# A helical minibinder against an OmpA-like domain

The target, an OmpA-like domain-containing protein from an unclassified Acinetobacter: MIPVNFRLNTQFSLNQAEQQIIDAVLKNRIIEFESGSAILAASGVQILDEMAVVLKRVRGKKVKILGHTDSSGDADKNIILSQQRADAVKTYLIHKNIPAESLSTEGLGSNKPVADNTTSEGRKKNRRIEFEVL

The starting binder, 73 residues long: SFEVDFRENFEEYADEVISLVMQVAEKYGGNKKKLAKIMVRIFNIMDEIDEGGDREKLAKKAIRILKKALAEQ

Here is the predicted structure of the unmutated complex.
Amino acid sequence: MIPVNFRLNTQFSLNQAEQQIIDAVLKNRIIEFESGSAILAASGVQILDEMAVVLKRVRGKKVKILGHTDSSGDADKNIILSQQRADAVKTYLIHKNIPAESLSTEGLGSNKPVADNTTSEGRKKNRRIEFEVL
Amino acid sequence: SFEVDFRENFEEYADEVISLVMQVAEKYGGNKKKLAKIMVRIFNIMDEIDEGGDREKLAKKAIRILKKALAEQ
Repeated sequence: MIPVNFRLNTQFSLNQAEQQIIDAVLKNRIIEFESGSAILAASGVQILDEMAVVLKRVRGKKVKILGHTDSSGDADKNIILSQQRADAVKTYLIHKNIPAESLSTEGLGSNKPVADNTTSEGRKKNRRIEFEVL
Repeated sequence: SFEVDFRENFEEYADEVISLVMQVAEKYGGNKKKLAKIMVRIFNIMDEIDEGGDREKLAKKAIRILKKALAEQ
């Protein structure tokens, strides 16, 4: 059945809506961990509870969980830490009944900054978790 | 995908719900807090349908929420 009055918007599709809605629920918030670890802080748990409501609806697709650090410290250790944090997020979401097979993880360390690593504000923005619908 | 889930949940109302969701996502693309609030309400309605709630009543509730969001300034 063809939807009545549906207009194709070349900048927007239902697939783009999925990613946009996932991004909106995150609201540029920082999923916090206890210092130097992959242990989720209470605020990070609260954000992930909201994310689980959305993520259970992305059926038939996979979601990649991307871990990032700022540029401080050892680059190799940052890859490991960011991977461990992405894995902790995955483990929590599985506990919230998101199918394990729909989730993958990648630790990117400091390789993909979104802000200035020379400022405290920029480093905070770089210490983030992202979700990508594949 | 959202589309598969929406079609199973809303059945004959799915085309209208999907159309309204796309319009809401376009209108509130720059307001993540508002978009998230609207969509979480819609997903909670879908949970109620999954749990055996009245599909017709709940689908109409979802449409009403989406239309109200489109009518706001």

The site lies mainly on two target helices, where I21, A24, V25 and V54 form a nonpolar patch. On one flank sit target F12, S13 and L14, while K56, R57 and R59 make a basic edge. The binder meets this surface with three helices.

All structures and binding effects described here come from computation, not measurement. Each mutant is made from the best design so far, the incumbent, and is judged against it.

## The nonpolar patch and its rim

The first mutant combines F2M in helix 1 with M39W in helix 3, and the pair reads as a large loss for predicted binding. In the starting design, binder F2 lies against target E18, I21, V54, R57 and V58, with a backbone hydrogen bond to E18, and binder M39 rests on target I21. The mutant cannot be placed reliably on the target. Removing a ring at one position or adding bulk at the other could each spoil the fit, and this mutant cannot separate them.

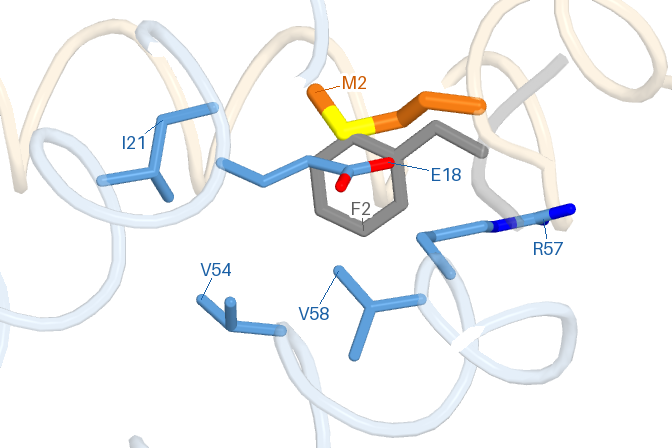
The F2M swap among target E18, I21, V54, R57 and V58, with the old side chain gray, the new one orange and target residues blue. Each close-up shows one of several predicted models, with close polar atoms joined by dashes; the text follows the consensus of the predictions, so the two can differ.

The expected effect of K32Q, in helix 3, is that binding gets neither stronger nor weaker. Glutamine keeps the lysine's contact with target A24 but drops its hydrogen bond to target N28, and binder A25 loses touch with target F12. Neither contact seems essential, and K32 stays.

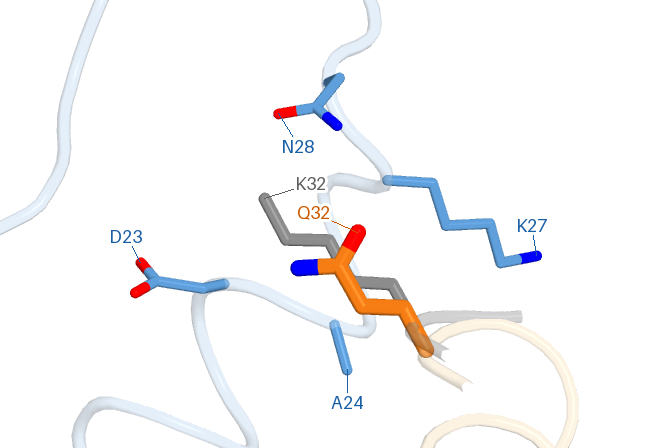
The K32Q swap beside target D23, A24, K27 and N28.

Mutant V21S, in helix 2, is predicted to be affinity-lowering. The binder's valine only grazes target I21, and serine makes no lasting contact. Elsewhere, binder A25 loses target F12 and its backbone hydrogen bond to Q20, and binder K32 loses its bond to target N28. The valine may help hold the binder's helices in position, a job less suited to a small polar residue.

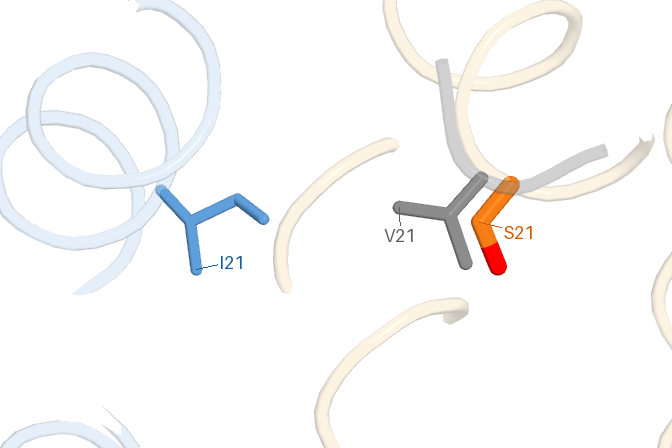
The V21S swap near target I21.

The F2K swap sharply reduces modelled affinity for the target. The phenyl ring sits among target I21, V54 and V58 and the side chains of E18 and R57, whereas the lysine mutant has no dependable binding mode. A flexible chain with a charged tip is probably a poor filling for this largely nonpolar hollow.

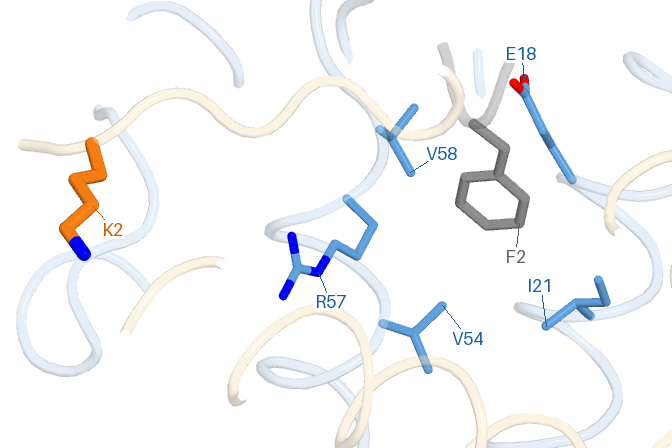
The F2K swap, laid onto the incumbent's pose, with target E18, I21, V54, R57 and V58.

F2E comes out as a large loss for computed binding. Again no trustworthy complex emerges, even though target R57 is nearby as a possible partner for glutamate. Since both signs of charge fare badly, the likelier causes are the missing ring and the cost of stripping water from a charged group.

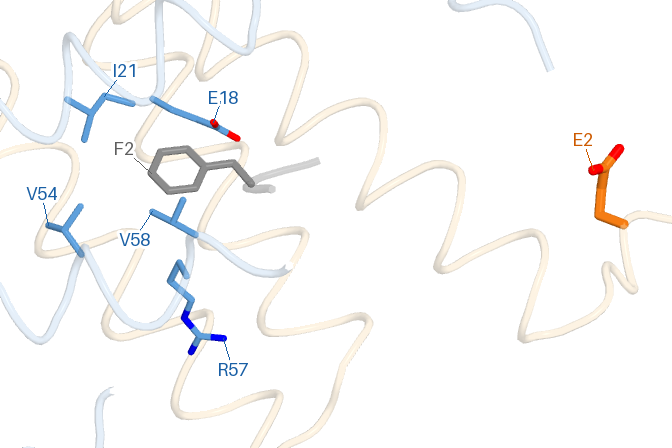
The F2E swap, laid onto the incumbent's pose, with target E18, I21, V54, R57 and V58.

The predicted effect of M39Q is that binding gets much weaker. Methionine covers target I21, and with glutamine the binder finds no convincing position. The two side chains are similar in length, which points to polarity: an amide pressed against isoleucine would give up hydrogen bonds to water and receive none in return. The starting design remains the incumbent.

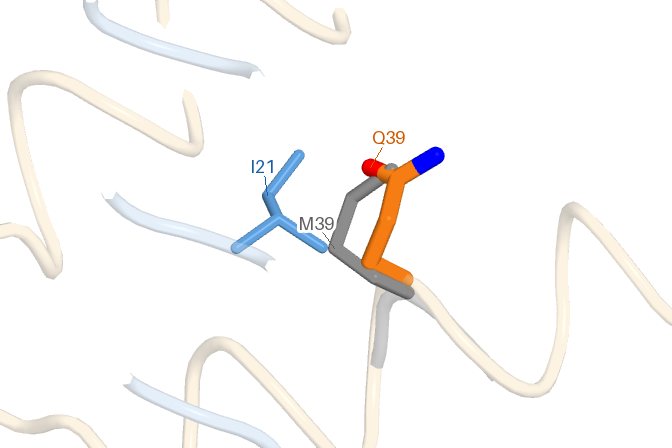
The M39Q swap next to target I21.

## The basic edge and the flanks

Mutant D47N, in helix 3, is predicted to be affinity-enhancing. Aspartate forms salt bridges with target K56 and R57, while asparagine makes a hydrogen bond to R57, and the binder shifts on the site. Binder V40 now reaches target E50, and binder F43 and N44 reach target V53. In exchange, binder F2 leaves target V58, and the backbone hydrogen bonds from binder S1 to target R59 and from binder A25 to target Q20 disappear.

Exposed salt bridges are often worth little, because water competes for both partners. Giving these up may let helix 3 settle more closely against the target. D47N is carried forward.

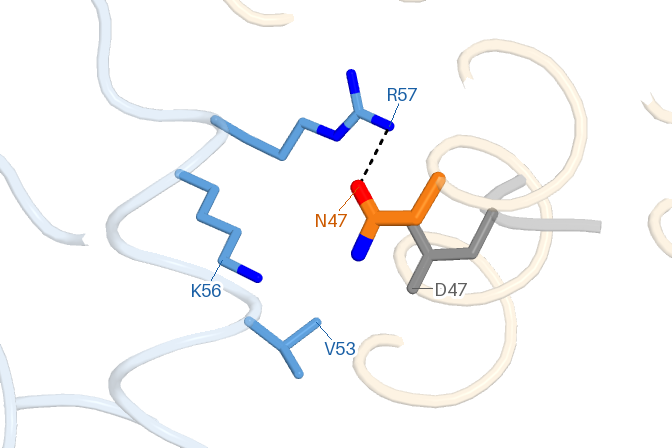
The D47N swap with target V53, K56 and R57.

The paired swaps E26F and K32E are about neutral with respect to modelled affinity. Binder position 26, in helix 2, touches target F12 as either glutamate or phenylalanine. Binder E32 keeps the contact with target A24 and adds a hydrogen bond to N28. Together, the new ring and the new bond bring no evident benefit, and neither swap is kept.

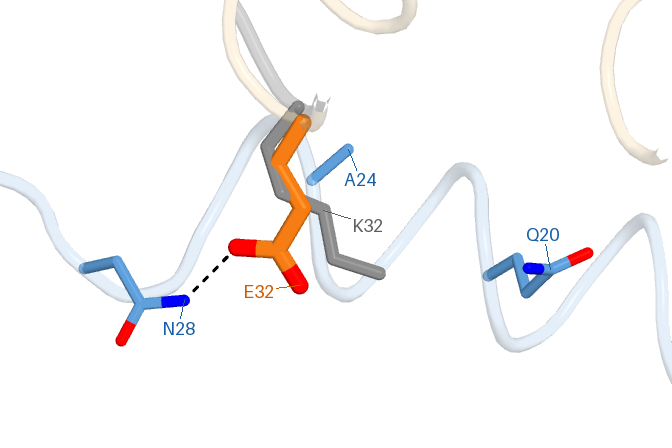
The K32E swap with target Q20, A24 and N28.

F2M, now made alone, registers as a large loss for predicted binding. In the incumbent the ring contacts target E18, I21, I22 and R57, but the methionine mutant has no reliable placement. Nonpolar character alone therefore seems insufficient, and the site probably depends on the broad, rigid shape of phenylalanine. This swap could account for the earlier result with M39W, leaving the tryptophan's own effect unknown.

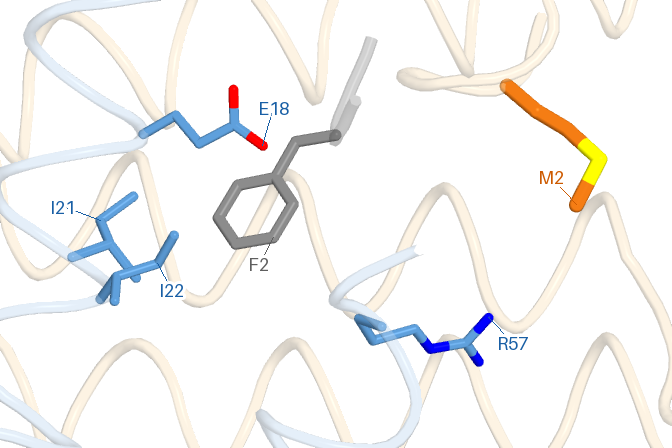
The F2M swap, laid onto the incumbent's pose, with target E18, I21, I22 and R57.

The expected effect of D5K, in helix 1, is that binding gets much weaker. Aspartate lies against target R57 and R59 and forms salt bridges with both. Lysine puts a positive charge beside the same arginines, so attraction presumably turns into repulsion.

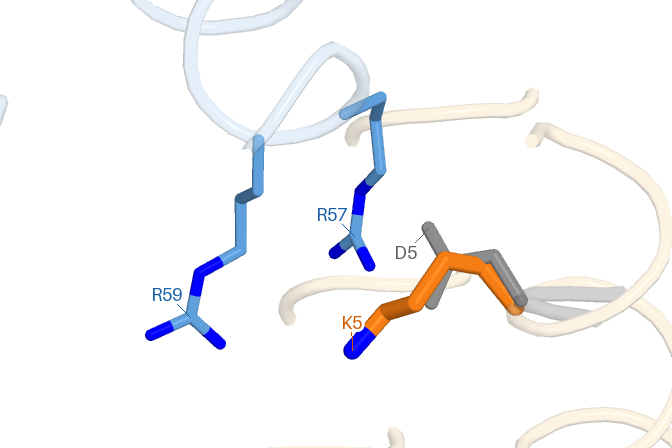
The D5K swap with target R57 and R59, the earlier binder laid onto the mutant's pose.

Mutant V40Y, in helix 3, is computed to be affinity-lowering. Valine touches target E50 and V53, whereas tyrosine retains only V53. A larger side chain need not make a larger interface, and the compact valine seems better matched to the space here.

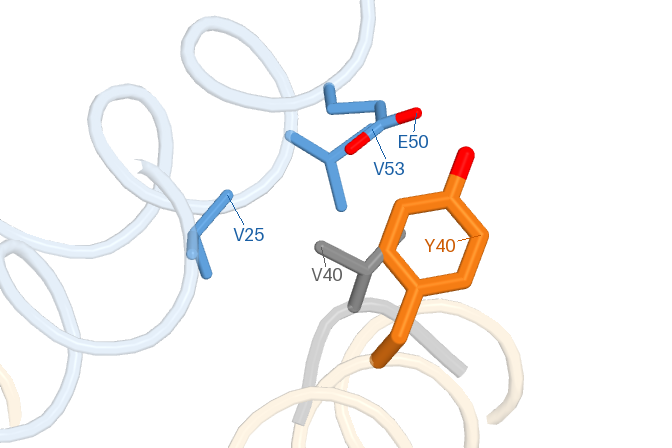
The V40Y swap with target V25, E50 and V53.

The combination of K32A and N47Q greatly reduces predicted affinity for the target. In the incumbent, binder K32 leans on target A24 and binder N47 hydrogen-bonds to target R57. The mutant yields no credible complex in which to follow those contacts. Shortening one side chain, lengthening the other, or both may be responsible.

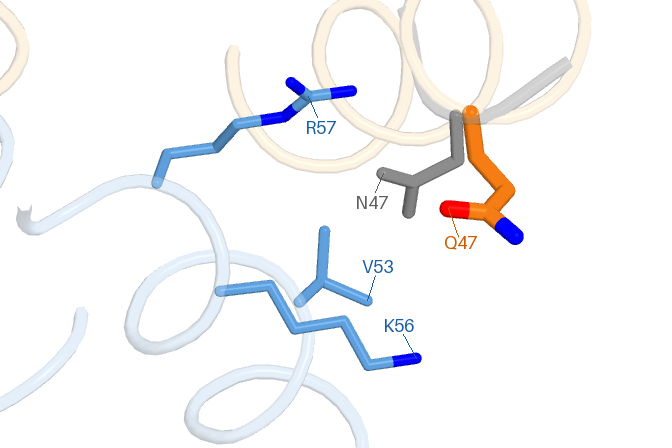
The N47Q swap, laid onto the incumbent's pose, with target V53, K56 and R57.

## Along binder helices 3 and 2

A36R, in helix 3, reads as a gain for predicted binding. Alanine touches target A24 and V25. Arginine keeps both contacts, hydrogen-bonds to the backbone of A24, lies along target R29 and forms a salt bridge with target E50. Elsewhere, binder F2 regains target V58, while binder F43 loses target V53 and binder M46 loses a backbone hydrogen bond to target R57.

The arginine's stem apparently does the alanine's nonpolar work while its tip reaches new polar partners, outweighing the nearby positive charge of target R29. A36R joins D47N in the incumbent.

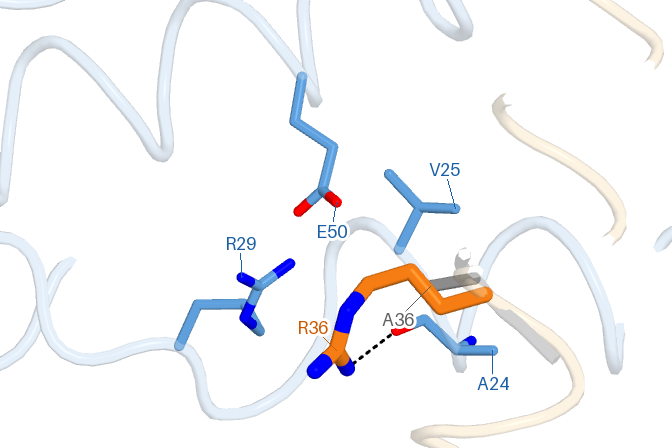
The A36R swap with target A24, V25, R29 and E50.

The modelled effect of K32Q together with I49M, both in helix 3, is that binding gets stronger. Binder position 32 touches target A24 before and after, and position 49 has no persistent target contact in either form. Binder D5 gains packing against target R57, and the contact with target V53 passes from binder N44 to F43.

The swapped residues' own contacts do not explain the gain. K32Q alone is neutral in the starting design, which hints at an indirect effect of M49, but the background differs and neither swap can take the credit. Both are carried forward.

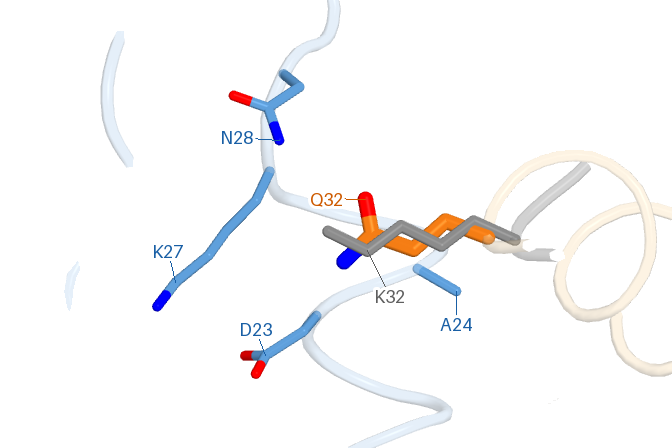
The K32Q swap with target D23, A24, K27 and N28.

Mutant N47K is predicted to be roughly affinity-preserving. The asparagine's hydrogen bond to target R57 is lost, and lysine only brushes target V53 and R57. This suggests that the benefit of D47N owes more to removing the aspartate than to that particular bond. The incumbent keeps N47.

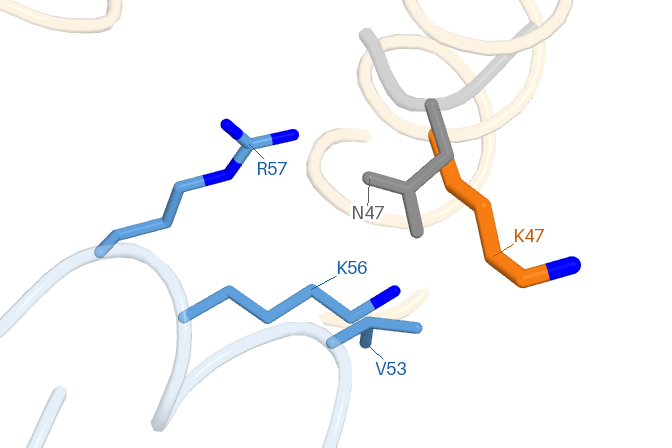
The N47K swap with target V53, K56 and R57.

The M22K swap, in helix 2, is about neutral with respect to computed affinity. Both side chains lie against target S13 and L14. On this flank, lysine can probably supply the contact with its carbon chain while leaving its charge in water. M22 stays.

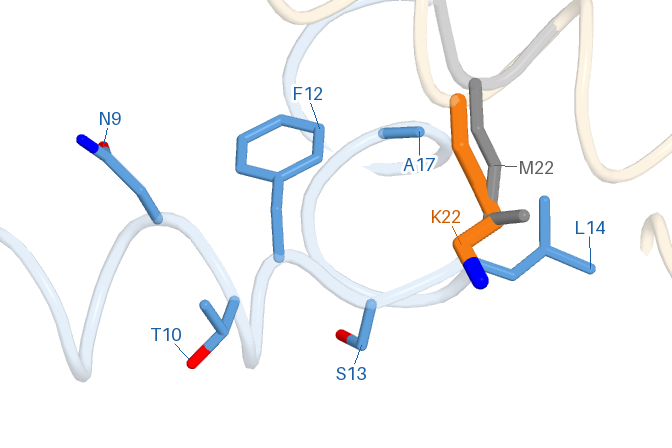
The M22K swap with target F12, S13, L14 and A17.

## The interface as a whole

The best design carries K32Q, A36R, D47N and I49M. It is predicted to bind far better than the starting binder, and its interface is modelled with confidence.

Its sequence: SFEVDFRENFEEYADEVISLVMQVAEKYGGNQKKLRKIMVRIFNIMNEMDEGGDREKLAKKAIRILKKALAEQ

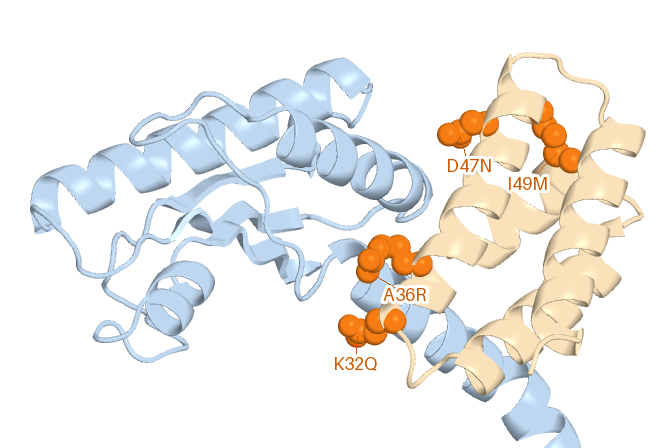
The final complex, with the target pale blue, the binder pale orange and the side chains that differ from the start as orange spheres.

The predictions favor a closely fitted nonpolar center around target I21, with phenylalanine at binder position 2 and methionine at 39. Binder L35 and F43 also cover this patch, though neither is varied. Valine is preferred to tyrosine at binder position 40, and to serine in the supporting position 21.

Around that center, the favored charge depends on the position. The binder does best with aspartate at 5, facing target R57 and R59, with arginine at 36, reaching target E50, and with asparagine or lysine in place of aspartate at 47. Binder Q32 and M49 are favored as a pair. The rim is more permissive, accepting methionine or lysine at binder position 22 and several long polar side chains at 32.

The changes to avoid in the binder, by these predictions, are replacing the ring at 2 with a flexible or charged chain, putting an amide at 39, bringing a positive charge to 5, and combining alanine at 32 with glutamine at 47.